Side-chain swaps in a minibinder for a TIM barrel protein

The target is a TIM barrel protein from the Terrabacteria group, possibly just one domain of it: NCHVHLKNVRNPAMDKCYAENKSFLRSIPEGVFTVPGDPEGCVDFPTVFQLLDEYNYEGWLVVEAEQDPAKANPLDYARMARAYVNKYTGL

The starting design is a 70-residue minibinder: SRWSRAPRVRFDDNGNYAFIRILVRGRRRSGRRDRRIAFSFTFRGEDDREEAAEFAEELAERLAEVFREL

Folding the sequences together gives this model.
Amino acid sequence: NCHVHLKNVRNPAMDKCYAENKSFLRSIPEGVFTVPGDPEGCVDFPTVFQLLDEYNYEGWLVVEAEQDPAKANPLDYARMARAYVNKYTGL
Amino acid sequence: SRWSRAPRVRFDDNGNYAFIRILVRGRRRSGRRDRRIAFSFTFRGEDDREEAAEFAEELAERLAEVFREL
């Protein structure tokens, strides 16, 4: 089975965690990762989705919300990401 | 036609992190196969694994409700 993982990144938090040599897991509470559709994210998802269509990708699109639930309400982020992916892919 | 499966809750091999996967399937005709979407939530669980599991199961049920409305 093919999987494409959709992760978004906030550059200011990533730059800080990189400067402090934080691991992936220690970066999660710092808010480095977010979801497609978050305006603070830097990933160009419209281009990603266009490329997947051009290559006729078949398989899973997995939205990865790697966030601290005490700081990022999972229901709010799920609604945002679901609406965004539906808008660009019809899923 | 639109459907979703019941959410799945899993822990990593060490039990420190929970994964909630909710399968949402849209109908797209982009060749011979359908494209599928899932949401995976990864967070550090509480030290008490039973409490972490209960939280993850409740969250998964609430997330499933959100996705059924779309």
């Amino acid at each position: 089975n093919c999987h494409v993982h959709l992760k978004n990144v906030r550059n200011p938090a990533m730059d800080k965690c990189y400067a402090e040599n934080k691991s992936f897991l220690r970066s999660i509470p710092e808010g480095v990762f977010t979801v497609p559709g978050d305006p603070e994210g830097c990933v160009d998802f419209p281009t990603v989705f266009q490329l997947l269509d051009e290559y006729n990708y078949e398989g899973w699109l997995v939205v990865e919300a790697e966030q601290d639930p005490a700081k990022a309400n999972p229901l709010d982020y799920a609604r945002m990401a679901r609406a965004y992916v539906n808008k660009y892919t019809g899923l | 036609s639109r459907w979703s499966r019941a959410p799945r809750v899993r822990f990593d091999d060490n039990g420190n992190y929970a994964f909630i996967r909710i399968l949402v399937r849209g109908r797209r005709r982009s060749g011979r196969r359908d494209r599928r979407i899932a949401f995976s939530f990864t967070f550090r669980g509480e030290d008490d694994r039973e409490e972490a599991a209960e939280f993850a199961e409740e969250l998964a049920e609430r997330l499933a409700e959100v996705f059924r409305e779309l």

The binder lays its third strand alongside the target's Trp60 to Gln67 strand, pairing through backbone hydrogen bonds. Side chains from that binder strand and from the binder's helix also meet a target helix bearing Pro74, Leu75, Ala78 and Arg82. All structures and binding outcomes here are computed, not measured.

Each mutant is built on the current lead, at first the starting design, and compared with it. Swapped residues are always the binder's.

1. What happens with Val24 to Tyr, Arg36 to Tyr and Val66 to Glu? Val24 has no stable contact, Arg36 pairs with the target backbone and leans on its Trp60, and Val66 meets target Arg79. The mutant ranks about level with the start, which remains the lead. Tyr36 preserves the pairing, Tyr24 grazes Trp60 and Glu66 forms a salt bridge with Arg79. Lost packing at binder Ile37 and Phe39 may offset any gain.

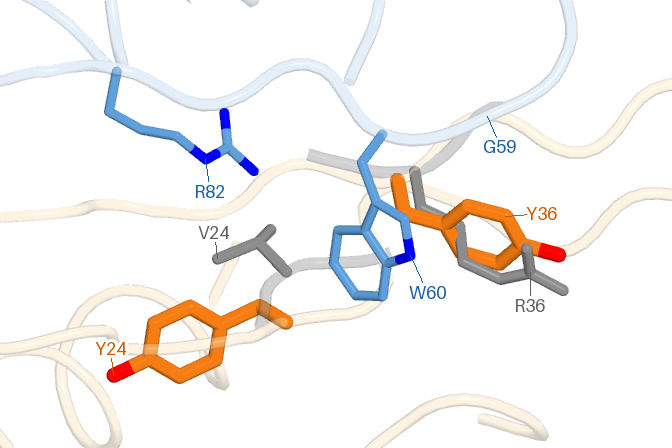
Arg36 to Tyr and Val24 to Tyr, with old side chains gray, new ones orange, and target Gly59, Trp60 and Arg82 blue. Dashes in these pictures mark polar contacts in a single prediction; some don't hold up in repeat predictions, and the text doesn't count them.

2. How do Phe39 to Thr, Phe41 to Tyr and Leu59 to Phe fare? Both phenylalanines bridge the target's strand and helix, while Leu59 rests on its Pro74 and Leu75. This mutant scores below the lead. Its placement is too uncertain for contacts to explain why, though trading a large nonpolar ring for threonine could leave a gap.

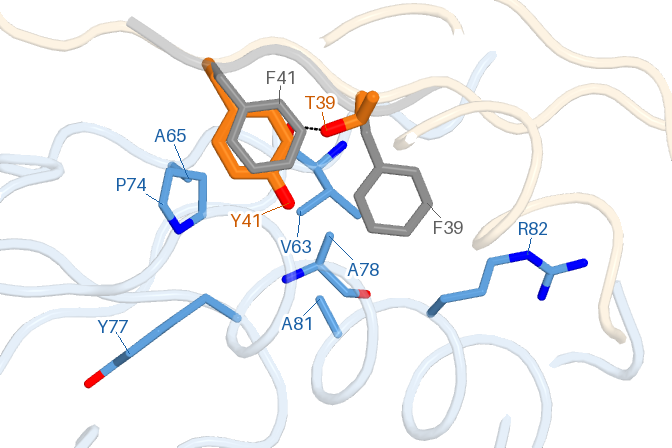
Phe41 to Tyr and Phe39 to Thr, with target Val63, Ala65, Ala78 and Arg82.

3. What about Leu63 to Phe, Val66 to Pro and Leu70 to Lys? The original residues touch target Leu75, Arg79 and Arg82, respectively. Predicted affinity is far lower, and no reliable binding arrangement emerges. Proline is a plausible culprit, since it lacks the amide hydrogen a helix uses for bonding, but its effect is not isolated.

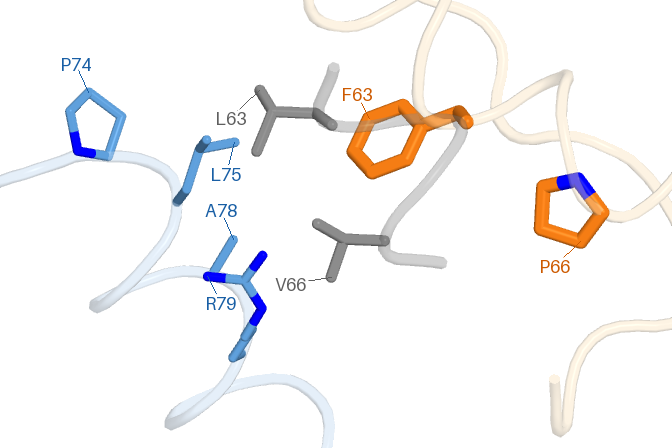
Leu63 to Phe and Val66 to Pro, overlaid on the earlier design's pose beside target Leu75 and Arg79.

4. What if Leu63 to Phe comes with Arg25 to Ser and Ser30 to Gln? Leu63 touches target Leu75, and the other two lack steady partners. This mutant ranks far better and becomes the current lead. Phe63 spreads across target Pro74, Leu75 and Ala78, Ser25 meets target Trp60, and Gln30 hydrogen-bonds to the backbone of target Thr89. The ring seems suited to that nonpolar patch, although any of the swaps could contribute.

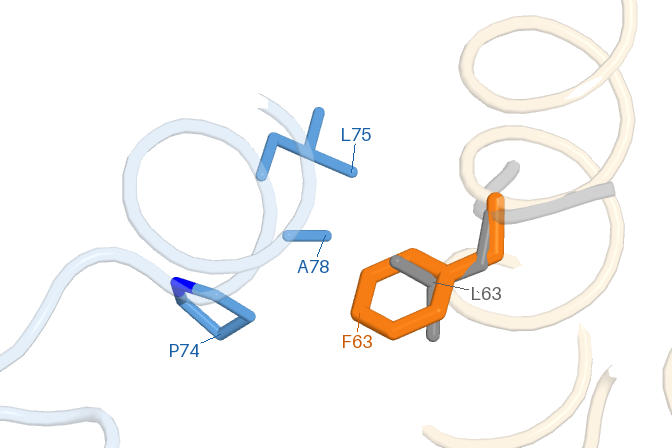
Leu63 to Phe, with target Pro74, Leu75 and Ala78.

5. Where do Arg5 to Thr, Arg27 to Met and Phe41 to Ala leave the design? Neither arginine holds a target contact, while Phe41 now sits on target Ala78 and Ala81. The result is a far poorer predicted binder. Ala41 only brushes target Ala65, and binder Thr42 and Phe43 lose packing. Removing the ring probably hollows out the interface, though the other swaps could affect the fold.

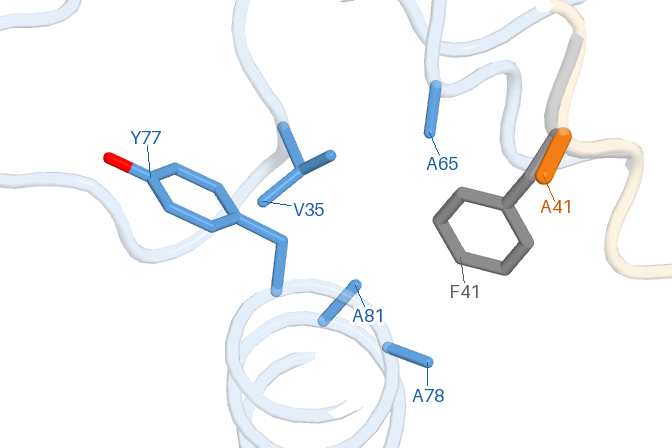
Phe41 to Ala, with target Ala65, Ala78 and Ala81.

6. What does Asp34 to Pro do alone? Asp34, in the pairing strand, just skims target Glu58. The mutant is inferior by the score. Pro34 has no lasting contact, and its neighbor Arg33 stops packing against target Asn56 and Glu58. Position 34 may matter mainly for how it positions that arginine.

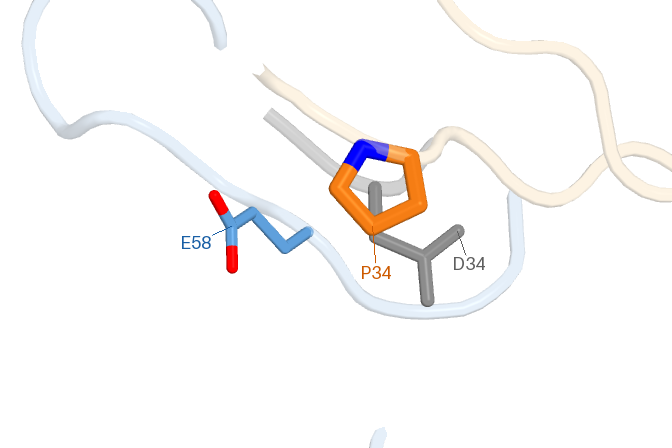
Asp34 to Pro, with target Glu58.

7. How does the interface respond to Arg33 to Glu? Arg33 makes a salt bridge with target Asp53, hydrogen-bonds to target Asn56 and lies against target Glu58. The mutant scores far below the lead. Glu33 gives up those interactions and puts negative charge near Glu58, which suggests that this acidic patch favors a positive partner.

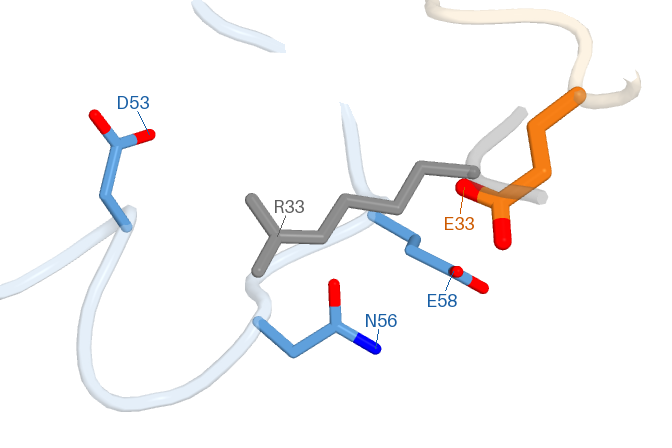
Arg33 to Glu, with target Asp53, Asn56 and Glu58.

8. What comes of Arg5 to Lys, Arg35 to His and Ala38 to Gln? Arg5 has no steady partner, Arg35 touches target Leu91, and Ala38 pairs with the target strand while nestling against its Trp60 and Val62. Predicted affinity is lower. His35 still reaches Leu91, but Gln38 loses Val62, and binder Gln30 loses its hydrogen bond. Glutamine may be too long or polar for alanine's niche.

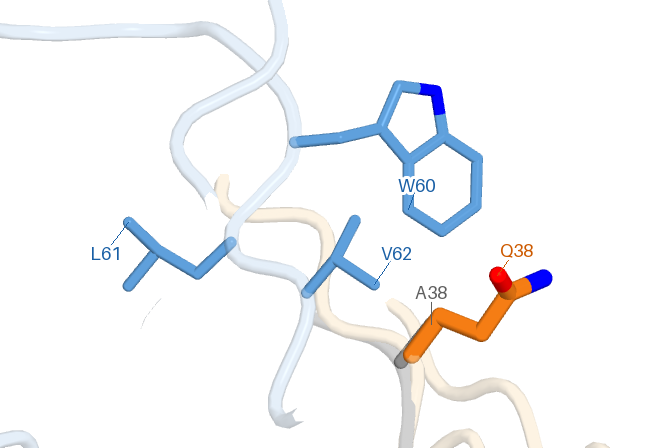
Ala38 to Gln, with target Trp60, Leu61 and Val62.

9. How about Arg28 to Leu, Asp34 to Asn and Phe63 to Trp? Arg28 touches target Leu91 near the like-charged target Arg82, Asp34 skims target Glu58, and Phe63 covers the patch around target Leu75. The mutant ranks worse. Trp63 adds a hydrogen bond to the backbone of target Pro74, yet binder Phe41 leaves target Ala78, perhaps crowded by the larger ring. Binder Arg33 also loses packing, as it did when Asp34 became proline.

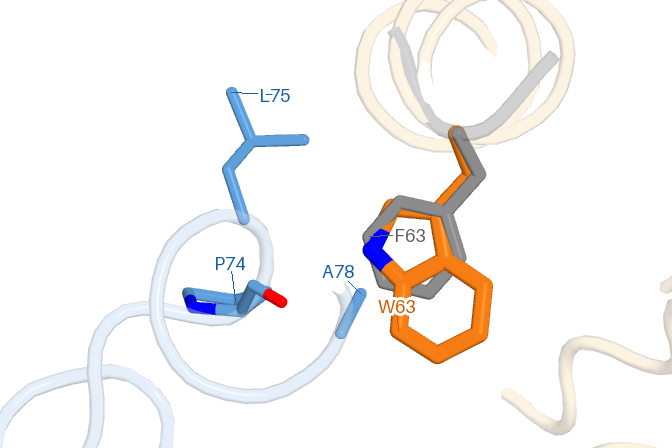
Phe63 to Trp, with target Pro74, Leu75 and Ala78.

10. What follows from Ser25 to Leu, Gln30 to Ser and Thr42 to Tyr? Ser25 meets target Trp60, Gln30 bonds to target Thr89, and Thr42 pairs with the target strand and touches its Glu66. By the score, this mutant is far inferior. It cannot be placed reliably, so contacts offer no explanation. Added bulk at 25 or 42, or shorter reach at 30, could be responsible.

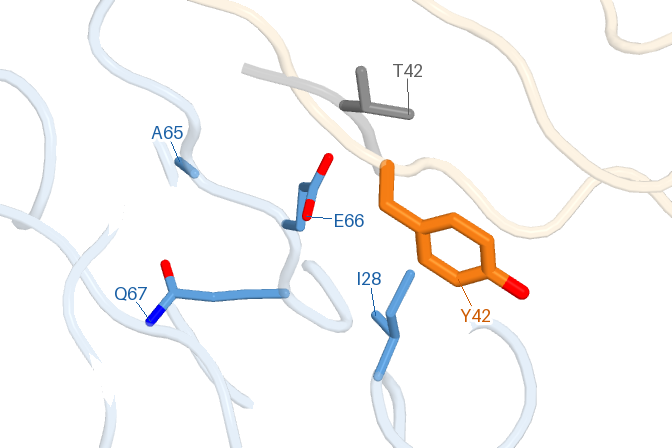
Thr42 to Tyr, with target Ile28, Ala65, Glu66 and Gln67.

11. What is the effect of Ile37 to Thr, Ser40 to Thr and Phe41 to Tyr? Ile37 contacts target Val85 and Leu91, Ser40 pairs with the target strand, and Phe41 covers target Ala78 and Ala81. Predicted affinity is much lower, and the pose is uncertain. Hydroxyl groups at 37 and 41 may be costly to bury. Both mutants carrying Tyr41 rank worse, but neither tests it alone.

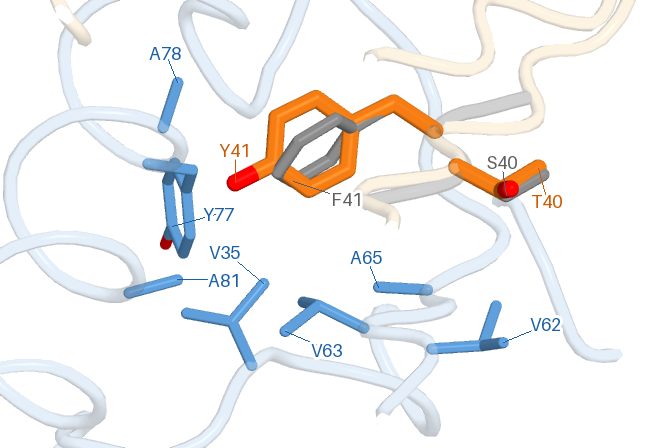
Phe41 to Tyr and Ser40 to Thr, with target Val63, Ala65, Ala78 and Ala81.

12. How does Phe39 to Leu compare? Phe39 sits among target Val63, Ala81, Arg82 and Val85. The leucine version is a poorer predicted binder. It keeps Val63 and picks up target Ala78 but loses the rest. Being nonpolar is apparently not enough here, and the ring's reach along the target helix seems to count.

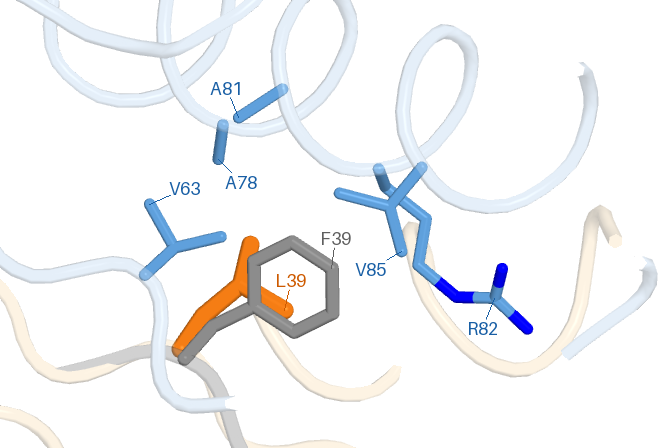
Phe39 to Leu, with target Val63, Ala78, Ala81, Arg82 and Val85.

13. What does Arg44 to Leu change? Arg44, in the loop after the pairing strand, only grazes target Gln67 and Pro69. The mutant scores above the current lead and replaces it. Leu44 settles against target Ile28, Pro29 and Asp68 and makes a backbone hydrogen bond with Gln67. A compact nonpolar side chain probably suits the isoleucine and proline surface and helps extend the pairing.

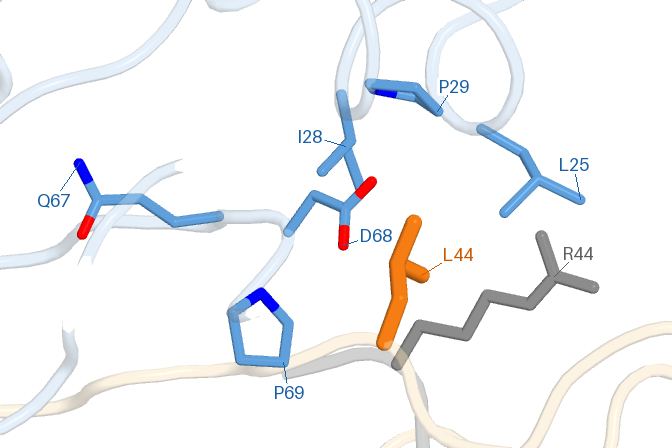
Arg44 to Leu, with target Ile28, Pro29, Gln67 and Asp68.

14. Where does a mutant with Arg35 to Gly, Phe43 to Met and Glu69 to Arg land? Arg35 touches target Leu91, Phe43 rests on target Gln67, Pro69 and Pro74, and Glu69 brushes target Arg82. It ranks far worse. Gly35 hardly reaches Leu91, Met43 loses Gln67, and Arg69 finds no steady partner. Glycine may also loosen the strand, since binder Gln30 and Arg33 lose interactions nearby.

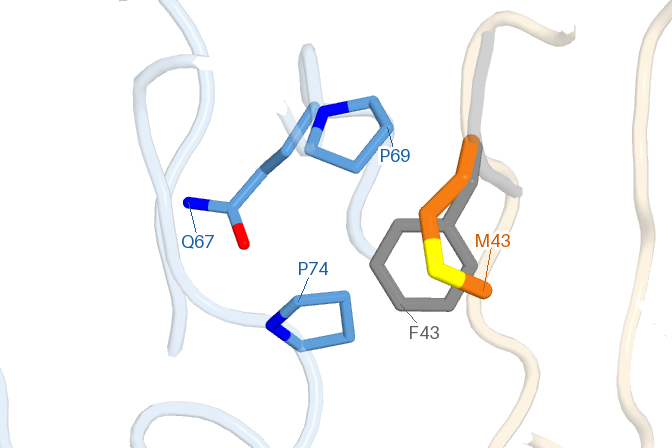
Phe43 to Met, with target Gln67, Pro69 and Pro74.

15. What results from Arg36 to Tyr, Phe43 to Leu and Phe67 to Leu? Arg36 lies on target Gly59 and Trp60, Phe43 on target Gln67, Pro69 and Pro74, and Phe67 on target Ala78 and Arg82. The mutant scores far below the lead. The binder shifts, and although Leu67 keeps its partners, Leu43 retains only Pro69. Tyr36 appeared in the neutral first mutant, so the lost phenylalanines are likelier causes.

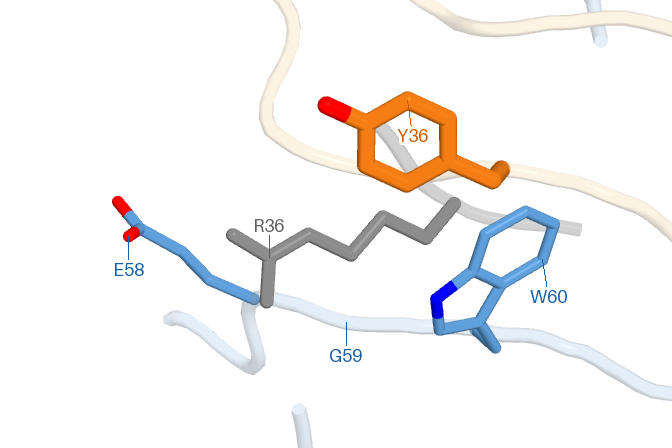
Arg36 to Tyr, with target Glu58, Gly59 and Trp60.

16. How do Tyr17 to Val, Phe55 to Tyr and Ala64 to Leu play out? Tyr17, in a loop, touches target Leu25. In the binder's helix, Phe55 meets target Pro69 and Ala64 has no stable target contact. This mutant is superior by the score and becomes the current lead. Val17 and Leu64 make no steady target contact, Tyr55 skims target Pro69 and Pro74, and binder Leu70 gains target Ala83 while other packing is lost. The contacts do not explain the gain.

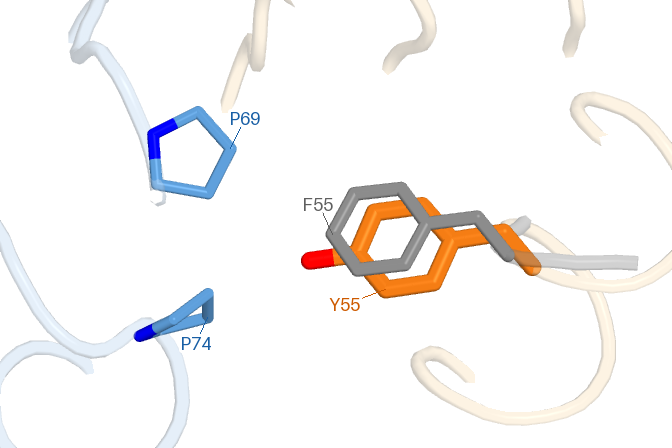
Phe55 to Tyr, with target Pro69 and Pro74.

17. What about Arg35 to Ile on its own? Arg35 lies against target Leu91. Predicted affinity is lower. Ile35 meets target Tyr57 and Leu61 instead, and new backbone bonds form nearby, but binder Ser25 loses target Trp60 and binder Arg36 loses its bond to target Glu58. Together with the histidine and glycine mutants, this hints that a long, flexible side chain fits here.

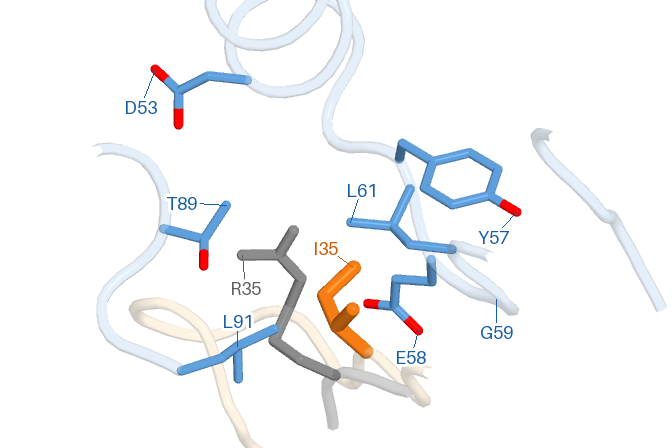
Arg35 to Ile, with target Tyr57, Leu61 and Leu91.

18. What happens with Ser40 to Asp? Ser40 makes backbone hydrogen bonds with target Val63 and Ala65. The mutant ranks worse than the lead. Those bonds survive, but the new carboxylate sits near target Glu64, so charge repulsion is the likely cost.

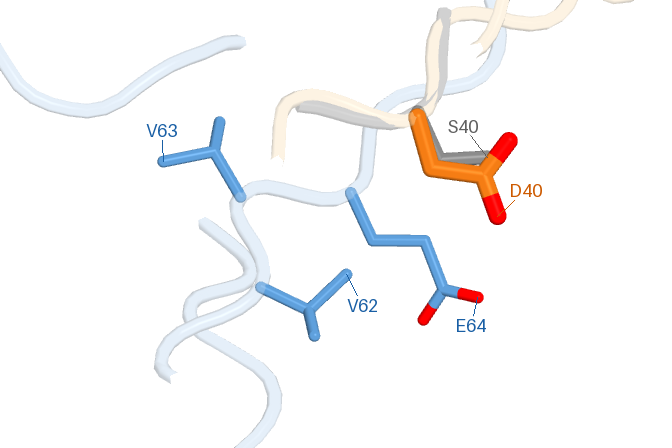
Ser40 to Asp, with target Val62, Val63 and Glu64.

The best design overall is mutant 16, a far better predicted binder than the start. It carries Arg25 to Ser, Ser30 to Gln, Leu63 to Phe, Arg44 to Leu, Tyr17 to Val, Phe55 to Tyr and Ala64 to Leu.

Its sequence is: SRWSRAPRVRFDDNGNVAFIRILVSGRRRQGRRDRRIAFSFTFLGEDDREEAAEYAEELAERFLEVFREL

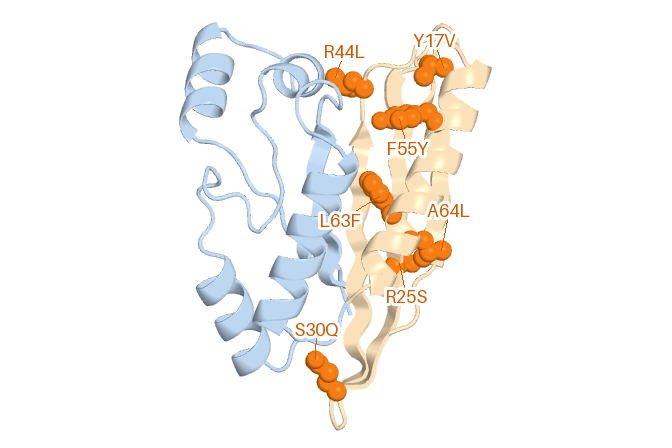
The final complex, with the target pale blue, the binder pale orange and side chains that differ from the start as orange spheres.

The predictions favor a binder whose residues 36 to 44 pair with the target's strand while nonpolar side chains cover the surfaces beside it. On the binder, that means a small residue at 38, phenylalanines at 39, 41 and 43, and leucine at 44 facing target Ile28 and Pro29. Binder Leu59, Phe63 and Phe67 cover the target helix, and a positive side chain at 33 meets the acidic patch of target Asp53 and Glu58. Binder Ser25 and Gln30 add contacts with target Trp60 and Thr89. Single swaps support the choices at 33, 39 and 44, whereas the others rest on combined swaps and modelled contacts.

The predictions disfavor negative charge at binder positions 33 and 40, proline at 34, isoleucine at 35 and leucine at 39. More tentatively, they argue against proline in the helix, glycine in the pairing strand, extra bulk at 38 or 42, and making the interface phenylalanines at 41, 43 and 67 smaller or adding a hydroxyl at 41.